Q: The target is the hybrid sensory histidine kinase BarA from Rosistilla, possibly just one domain of it: MNEEHSLRFANALKRLSGDAELLTAMASIVSDDAPEIVTELETQLQAGDTTAIVAAAHKLKGMCSTFEEGHPVSLLEDVIHSARGGAVDEARITYSRCAPEIHELLQEIANLRDG

The starting antibody Fv is: VH: EVQLVESGAEVKKPGSSVKVSCKASGGIFSHFLISWVRQAPGQGLEWMGRILIILDATRYAQKFQGRVTITADESTSTAYMELSSLRSEDTAVYYCARLSFYDGQFFMAYWGQGTTVTVSS VL: QSALTQPASVSGSLGQSVTISCTGTSSDIGGYNGVSWYQQHPGKAPNLMIYDSNRASGVSNRFSGSKSGNTASLTISGLQAEDEADYYCSSLLRNDVFVFGGGTKLTVL

The two are predicted to dock like this:
């Protein structure tokens, strides 16, 4: 893990008591699993299936939140909240705001795996 | 040292489900990556799936997708594998294994003793 | 079937060396991920012997792992009676999916 990646995820590393091998293992798993979950979330947002939206968004939030507690991961909580309330159009709008940054975060996580 | 103790042998009827437990000790359970592997009589090892507990991140082999569910209970340090719609071909020894990670590699460093599941009418 | 191909059986005499091969159908063995080797005696759980070229804790230096191209090899020197067992290779494929080879029965003559 290089110094640039250590700075970006310093808080995540601190939460793992400095276990860099564990953080790298987690990055590997998330990078492998998250693309399928993103595809499922986007598919279900388009379909409007609120139960499936909540399930997929909750999985994605769980994977990312270990690396980033705030933005953009916090907006996935808003997606979940809107979908639970039946507000599918609000969930779609909220997701459109965070999707590019979620993809950027996933790339940063993938770089941690490679570093 | 990490130890994995599995539940006792099971005899099941076709069409039912089985849930095998794997109690872990000797580490921080939430940090464990647990795999499930089975072995039919006279056959080789067959990977079924895994869970990284801290992420609740599951992945299943395509063959078992839709029939297997892997879960964990942090309060009891126990992982579970549930296989549904059992058939006679599911008769096997079911192992849990804890993966270790070193230098970019995952490998099954610790194994449970195995749970024999027999599916018969 | 398995993406990893092993011979069904190999044999060797006491004190000799044998090599068990494990060939991938892709670049997984020749690439980034290592191959691990497991020994299984009848009625027992598998036991980790080798991960890539490293021996697991407590494993005799008679066991060694290597790779060349798409083939990983487990070499056992100075064969002893207790080496008679089944041996499996395993690799992590993409998306964190593991595969086992079909297994190799080692007979010590």
């Amino acid at each position: 893990m290089n110094e640039e990646h250590s700075l970006r995820f310093a808080n995540a590393l601190k939460r793992l008591s400095g276990d860099a091998e564990l953080l790298t293992a987690m990055a590997s798993i998330v990078s492998d699993d998250a693309p399928e979950i993103v595809t499922e979330l986007e598919t279900q947002l388009q379909a409007g299936d609120t139960t499936a939206i909540v399930a997929a968004a909750h999985k994605l939030k769980g994977m990312c939140s270990t690396f980033e507690e705030g933005h953009p991961v916090s907006l996935l909580e808003d997606v979940i909240h809107s979908a639970r309330g039946g507000a599918v159009d609000e969930a779609r709008i909220t997701y459109s705001r965070c999707a590019p940054e979620i993809h950027e975060l996933l790339q940063e996580i993938a770089n941690l795996r490679d570093g | 040292e990490v130890q994995l103790v599995e539940s006792g042998a099971e005899v099941k009827k076709p069409g039912s489900s089985v849930k095998v437990s794997c109690k872990a000790s000797g580490g921080i359970f939430s940090h464990f990556l647990i795999s499930w592997v089975r072995q039919a009589p006279g056959q080789g090892l067959e990977w079924m799936g895994r869970i990284l507990i801290i992420l609740d991140a599951t992945r299943y082999a395509q063959k078992f997708q839709g029939r297997v569910t892997i879960t964990a209970d942090e309060s009891t340090s126990t992982a579970y594998m549930e296989l549904s719609s059992l058939r006679s071909e599911d008769t096997a020894v079911y192992y849990c294994a804890r993966l270790s990670f070193y230098d970019g590699q995952f490998f099954m460093a610790y194994w449970g003793q195995g749970t024999t599941v027999t599916v018969s009418s | 079937q398995s993406a990893l191909t092993q011979p069904a059986s190999v044999s060797g005499s006491l004190g000799q060396s044998v090599t068990i091969s494990c060939t991938g159908t892709s670049s997984d063995i020749g690439g980034y991920n290592g191959v691990s080797w497991y020994q299984q005696h009848p009625g027992k759980a598998p036991n980790l012997m080798i991960y890539d070229s490293n021996r697991a804790s407590g494993v005799s230096n008679r066991f060694s792992g290597s790779k060349s191209g798409n083939t990983a090899s487990l070499t056992i020197s100075g064969l002893q009676a207790e080496d008679e067992a089944d041996y499996y290779c395993s690799s992590l494929l993409r998306n964190d999916v593991f595969v086992f080879g079909g297994g190799t029965k080692l007979t010590v003559l």

A: Every structure and binding outcome here is a computational prediction, not a measurement.

Q: Numbering each chain sequentially, the first candidate changes heavy-chain His31 to Tyr and Leu55 to Phe. The start has no reliable pose, so their original contacts are unknown. Do the edits help or hurt?

A: They hurt predicted binding. The pose remains uncertain, leaving no contacts to explain why.

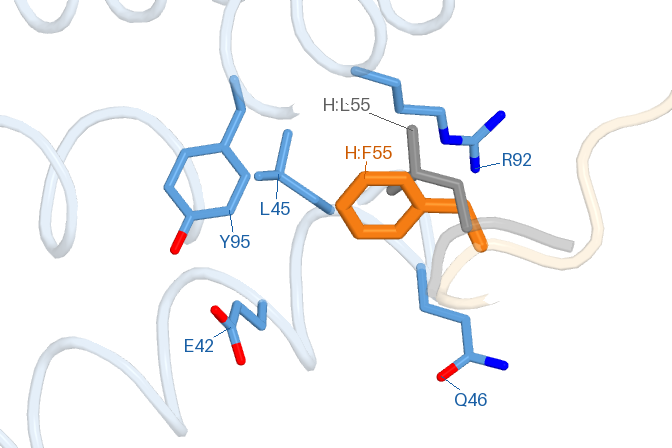
Heavy-chain Leu55 to Phe is overlaid near target Glu42, Leu45 and Tyr95, with the old side chain gray, the new one orange and target residues blue. Only one of the repeated predictions is pictured each time, with dashes for its possible hydrogen bonds; some don't hold up in repeat predictions, and the text doesn't count them.

Q: From the start again, is complex formation favoured or disfavoured by heavy-chain His31 to Phe with Leu55 to Val?

A: Disfavoured in the prediction, again without a trustworthy pose to interpret. The start remains the best design so far.

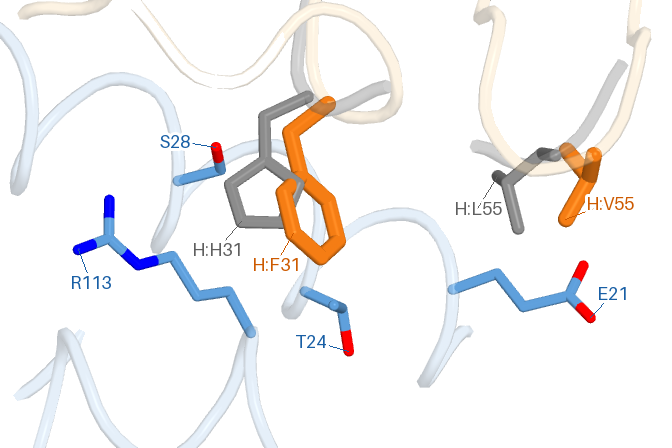
Heavy-chain Leu55 to Val and His31 to Phe are overlaid near target Glu21, Thr24, Ser28 and Arg113.

Q: Does light-chain Asn95 to Ser, in CDR-L3, leave affinity intact?

A: Predicted affinity actually increases greatly, and the edit is carried forward. A credible pose appears, with Ser95 resting against target Ser28 and hydrogen-bonding to its backbone, while its own side chain and backbone bond to target Asp32. A compact polar residue probably settles the loop against this helix, though the contacts don't reveal why asparagine fares worse.

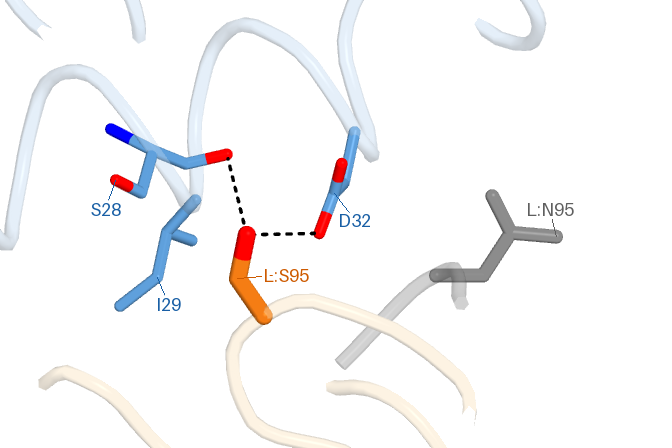
Light-chain Asn95 to Ser is overlaid beside target Ser28, Ile29 and Asp32.

Q: Heavy-chain Arg50, in CDR-H2, forms a salt bridge with target Asp33. Would Arg50 to His be a step backward?

A: Yes, predicted binding worsens sharply, and the pose becomes unreliable. Histidine is shorter and mostly uncharged, so it probably cannot match arginine's reach toward the target.

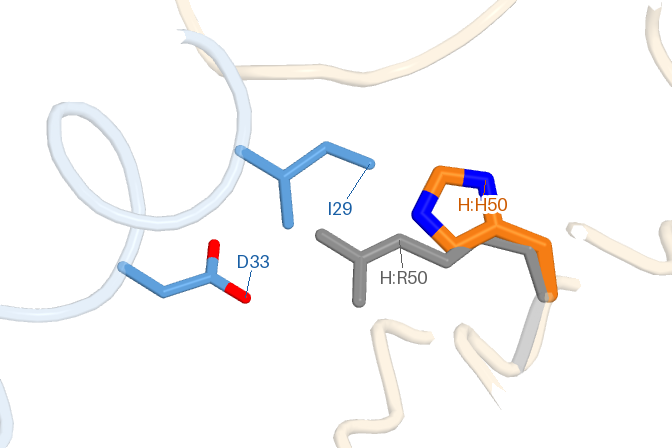
Heavy-chain Arg50 to His is laid onto the earlier pose beside target Ile29 and Asp33.

Q: Heavy-chain Gln105, in CDR-H3, has no stable target contact. Light-chain Asp96 touches target Ile29 and lies near the similarly charged target Asp32. Does Gln105 to Phe with Asp96 to Lys help or hurt?

A: Neither, as modelled, and they are not kept. Phe105 makes no lasting contact either. Lys96 forms a salt bridge with target Asp32 but approaches the positive target Arg113. Heavy-chain Arg50 gains contact with target Ile29, while light-chain Ser95 loses its hydrogen bonds to Asp32. The gains and losses plausibly cancel.

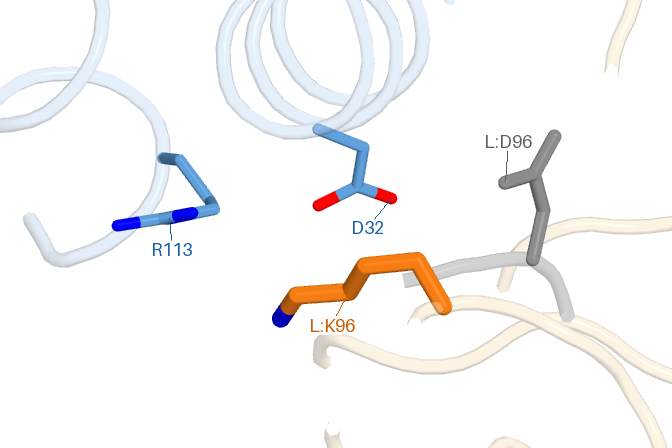
Light-chain Asp96 to Lys is overlaid near target Asp32 and Arg113.

Q: Heavy-chain Phe106, in CDR-H3, lies across target Ala25, Ser28 and Ile29. Is complex formation favoured or disfavoured by Phe106 to Tyr?

A: Disfavoured, by prediction. Tyrosine still touches target Ala25 and hydrogen-bonds to its backbone, but leaves Ser28 and Ile29. Light-chain Ser95 also loses its bonds to target Asp32. Accommodating the hydroxyl seems to cost the ring its broad packing.

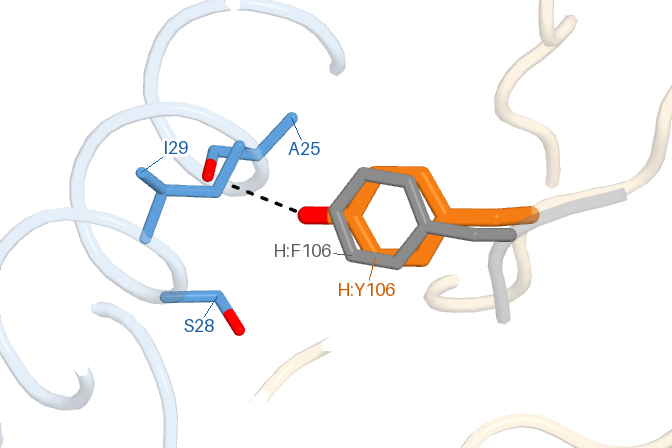
Heavy-chain Phe106 to Tyr appears with target Ala25, Ser28 and Ile29.

Q: In CDR-H2, heavy-chain Leu55 touches target Met26 and Met63, and heavy-chain Arg59 forms salt bridges with target Asp33 and Glu36. Does Leu55 to Phe with Arg59 to Met leave affinity intact?

A: No, predicted affinity drops steeply, and no dependable pose remains. Losing the positive charge is a likely cause, but the bulkier phenylalanine could also contribute.

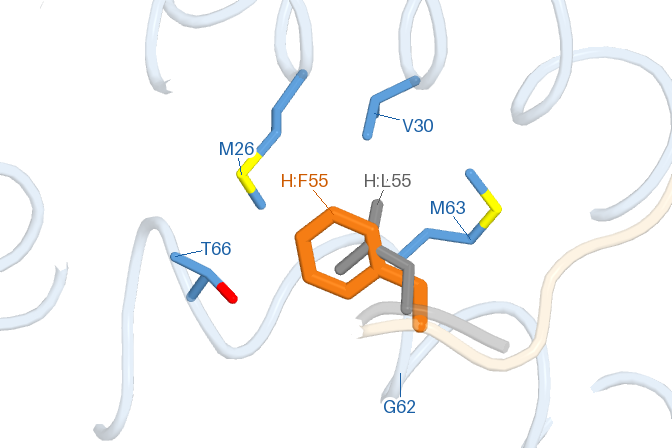
Heavy-chain Leu55 to Phe is laid onto the earlier pose near target Met26, Met63 and Thr66.

Q: Would heavy-chain Arg59 to Lys, facing those same acids, be a step backward together with Phe106 to His, over target Ala25, Ser28 and Ile29?

A: Yes, modelled binding worsens. The lysine pairs with target Asp33 but not Glu36, and the histidine only grazes target Ala25. Lysine lacks arginine's broad charged tip, and histidine is smaller and more polar than phenylalanine, so either could be responsible.

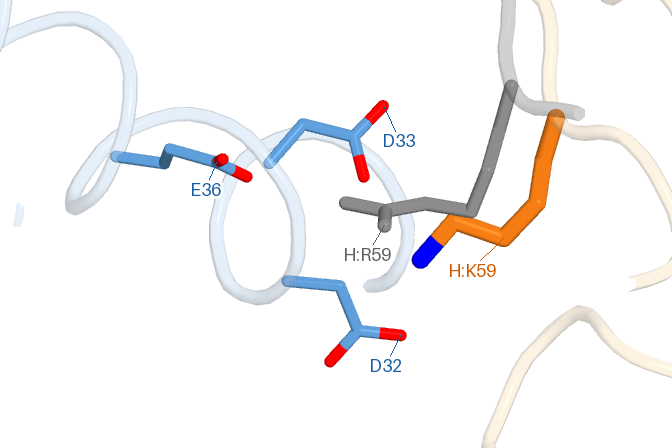
Heavy-chain Arg59 to Lys appears with target Asp32, Asp33 and Glu36.

Q: Heavy-chain Ala57, in CDR-H2, just brushes target Asp33 and Met63, while heavy-chain Ser100, in CDR-H3, makes no consistent contact. Does Ala57 to Leu with Ser100 to Gly help or hurt?

A: It helps predicted binding, and both edits are kept. Leu57 settles against target Met63, Gly100 makes no steady contact, and light-chain Asp96 no longer sits close to target Asp32. Better hydrophobic packing is a plausible reason, though glycine may help by changing the loop's shape.

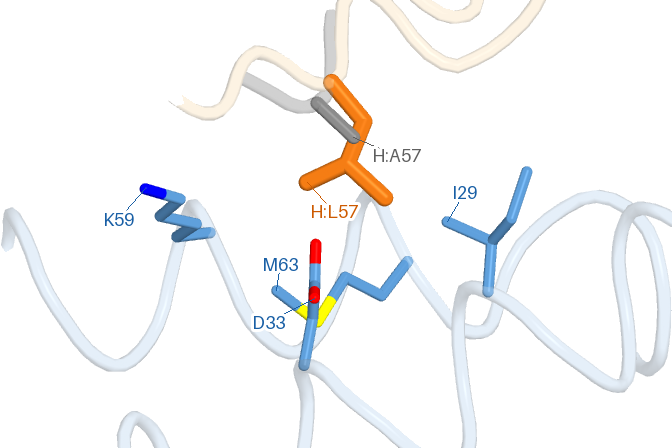
Heavy-chain Ala57 to Leu appears with target Ile29, Asp33, Lys59 and Met63.

Q: Heavy-chain His31, in CDR-H1, touches target Leu16 and Leu22. Heavy-chain Phe101, in CDR-H3, covers target Glu21, Thr24 and Ala25. Is complex formation favoured or disfavoured by His31 to Leu with Phe101 to Trp?

A: Disfavoured, as computed. Leu31 keeps only target Leu22, Trp101 trades target Thr24 for Leu22, and light-chain Arg94 stops packing against target Asp32. Poorer fit at either edited position could explain it.

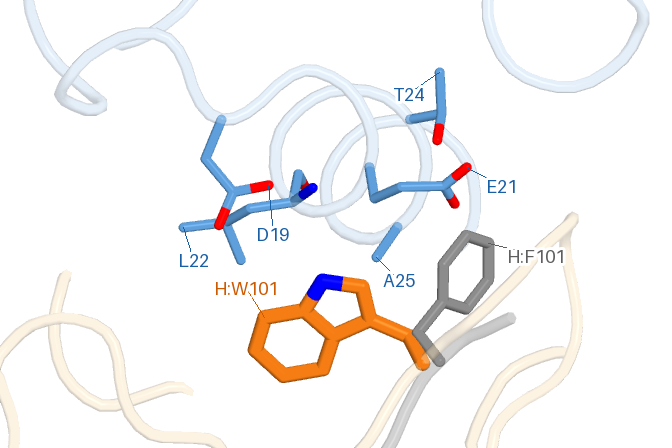
Heavy-chain Phe101 to Trp appears with target Glu21, Leu22, Thr24 and Ala25.

Q: Light-chain Ser95 touches target Ser28 and hydrogen-bonds to Asp32. Does Ser95 to Asn, combined with heavy-chain Phe101 to Tyr on the patch just described, leave affinity intact?

A: Yes, predicted affinity is about the same, and neither edit is kept. Asn95 preserves the bonds to target Asp32 and bonds to the backbone of target Ser28, so serine seems dispensable in this setting. Tyr101 loses target Glu21, heavy-chain His31 and Leu55 lose some packing, and light-chain Asp96 approaches target Asp32 again.

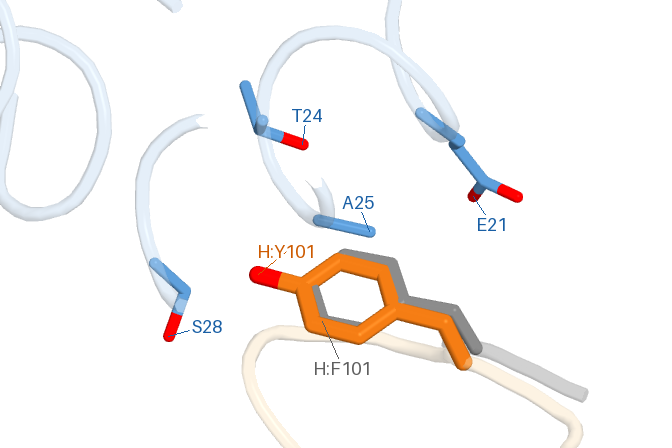
Heavy-chain Phe101 to Tyr appears with target Glu21, Thr24, Ala25 and Ser28.

Q: Heavy-chain Leu57 rests on target Met63, and light-chain Asp96 on target Ile29. Would Leu57 to Tyr with Asp96 to Ala be a step backward?

A: No, a predicted step forward, and both join the best design so far. Tyr57 spans target Ile29, Asp33 and Met63 and hydrogen-bonds to Asp33, while Ala96 still touches Ile29. Heavy-chain His31 gains a hydrogen bond to target Asp19, and light-chain Arg94 a salt bridge to target Glu36, although heavy-chain Leu33 and Leu52 leave target Ile29. Tyrosine probably suits this border between hydrophobic and acidic surfaces, and removing a negative charge may help too.

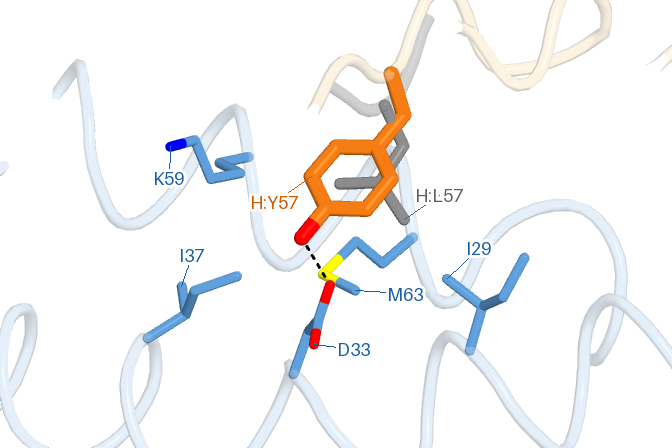
Heavy-chain Leu57 to Tyr appears with target Ile29, Asp33 and Met63.

Q: Heavy-chain Arg50 now lies against target Ile29. Does Arg50 to Lys help or hurt?

A: It hurts predicted binding badly. Lysine holds no stable contact, heavy-chain Leu52 leaves target Met26, and light-chain Arg94 leaves target Asp32, though heavy-chain Phe101 gains target Ser28. Since the charge is unchanged, arginine's length and flat tip probably help organise the surrounding interface.

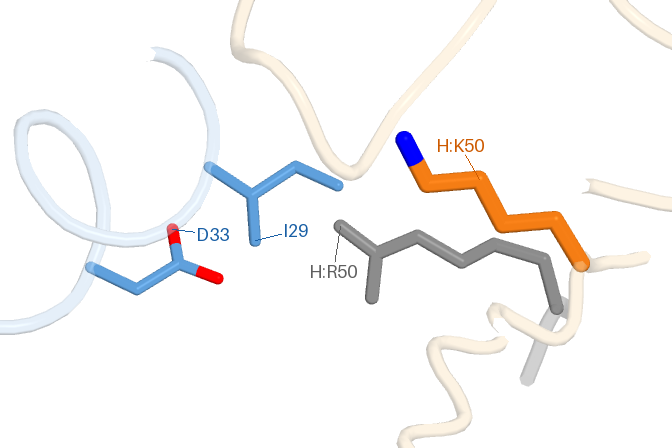
Heavy-chain Arg50 to Lys appears with target Ile29 and Asp33.

Q: Heavy-chain His31 now contacts target Leu16, Asp19 and Leu22, and heavy-chain Tyr57 covers target Ile29, Asp33 and Met63. Is complex formation favoured or disfavoured by His31 to Leu with Tyr57 to Ala?

A: Strongly disfavoured in the model. Leu31 retains only target Leu22, and Ala57 scarcely reaches tyrosine's partners. Despite some new packing elsewhere, light-chain Arg94 loses its bonds to target Asp32 and Asp33. Both edits remove packing and hydrogen bonding, so both may contribute.

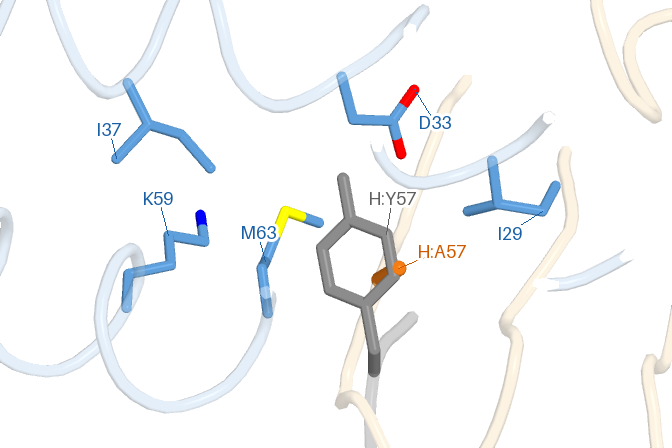
Heavy-chain Tyr57 to Ala appears with target Ile29, Asp33 and Met63.

Q: At those same positions, does heavy-chain His31 to Leu with Tyr57 to Ser leave affinity intact?

A: No, computed affinity falls sharply. Ser57 hydrogen-bonds to target Asp33 without tyrosine's packing, Leu31 again touches only target Leu22, and light-chain Arg94 loses its salt bridge to Asp33. A hydroxyl alone appears insufficient, though the ring's loss cannot be separated from the histidine's.

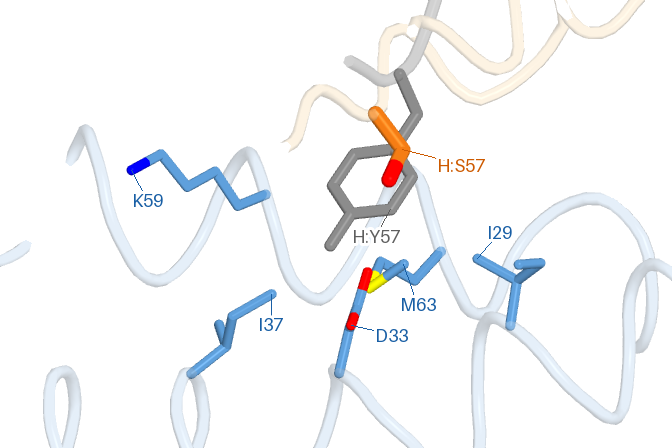
Heavy-chain Tyr57 to Ser appears with target Ile29, Asp33 and Met63.

Q: Heavy-chain Ile54, in CDR-H2, touches target Met26. Would Ile54 to Phe be a step backward?

A: No, the prediction is more like standing still, and isoleucine stays. Phenylalanine contacts target Leu16 instead, apparently an even exchange of hydrophobic partners.

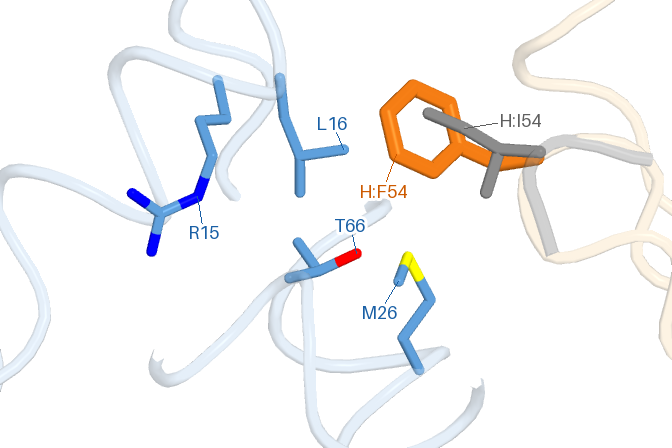
Heavy-chain Ile54 to Phe appears with target Arg15, Leu16, Met26 and Thr66.

Q: Heavy-chain Leu55 sits against target Met26, and heavy-chain Phe106 against target Ala25, Ser28 and Ile29. Does Leu55 to Asp with Phe106 to Tyr help or hurt?

A: It hurts modelled binding. Asp55 gives up target Met26 for a hydrogen bond to target Thr66. Tyr106 again keeps only target Ala25, bonding to its backbone, while heavy-chain Tyr57 gains target Lys59. The new polar bonds probably don't repay the lost hydrophobic packing.

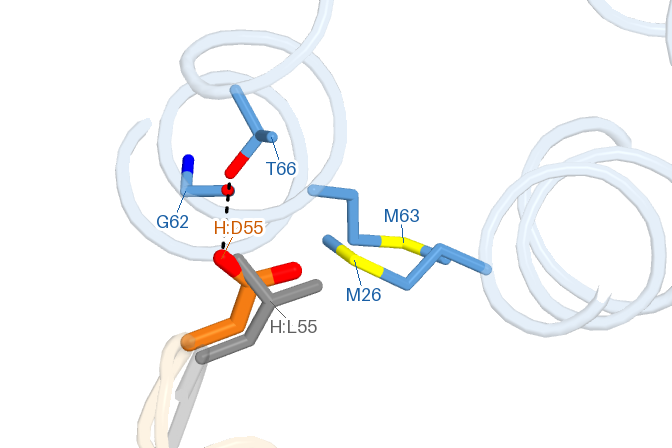
Heavy-chain Leu55 to Asp appears with target Met26, Gly62, Met63 and Thr66.

Q: Which design is best overall?

A: The one carrying heavy-chain Ala57 to Tyr and Ser100 to Gly, with light-chain Asn95 to Ser and Asp96 to Ala. It is predicted to bind far better than the start, with a confidently modelled interface. Its sequence is: VH: EVQLVESGAEVKKPGSSVKVSCKASGGIFSHFLISWVRQAPGQGLEWMGRILIILDYTRYAQKFQGRVTITADESTSTAYMELSSLRSEDTAVYYCARLGFYDGQFFMAYWGQGTTVTVSS VL: QSALTQPASVSGSLGQSVTISCTGTSSDIGGYNGVSWYQQHPGKAPNLMIYDSNRASGVSNRFSGSKSGNTASLTISGLQAEDEADYYCSSLLRSAVFVFGGGTKLTVL

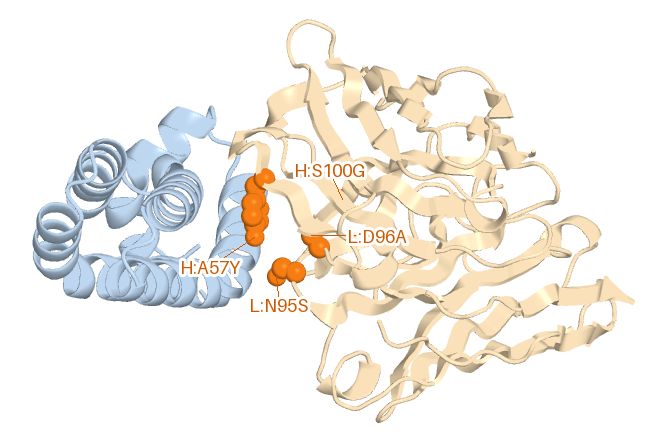
The final complex shows the target in pale blue and the binder in pale orange, with side chains that differ from the start as orange spheres.

Q: What does this target want from a binder?

A: The predictions favour arginines facing the helix that carries target Ile29, Asp32, Asp33 and Glu36. Heavy-chain Arg59 and light-chain Arg94 supply salt bridges, and heavy-chain Arg50 tolerates neither histidine nor lysine. Nearby, they favour a small hydrogen-bonding residue at light-chain 95 and, less certainly, a small neutral one at 96.

They also favour hydrophobic cover, with heavy-chain Leu52, Ile54 and Leu55 around target Met26, and heavy-chain Phe101 and Phe106 around target Ala25. Where hydrophobic surface meets an acid, they prefer rings that can hydrogen-bond: heavy-chain His31 by target Asp19, and heavy-chain Tyr57 by target Asp33.

They argue against a hydroxyl on heavy-chain Phe106 and, from paired edits only, against replacing heavy-chain His31 or Arg59, shrinking Tyr57, or making Leu55 acidic.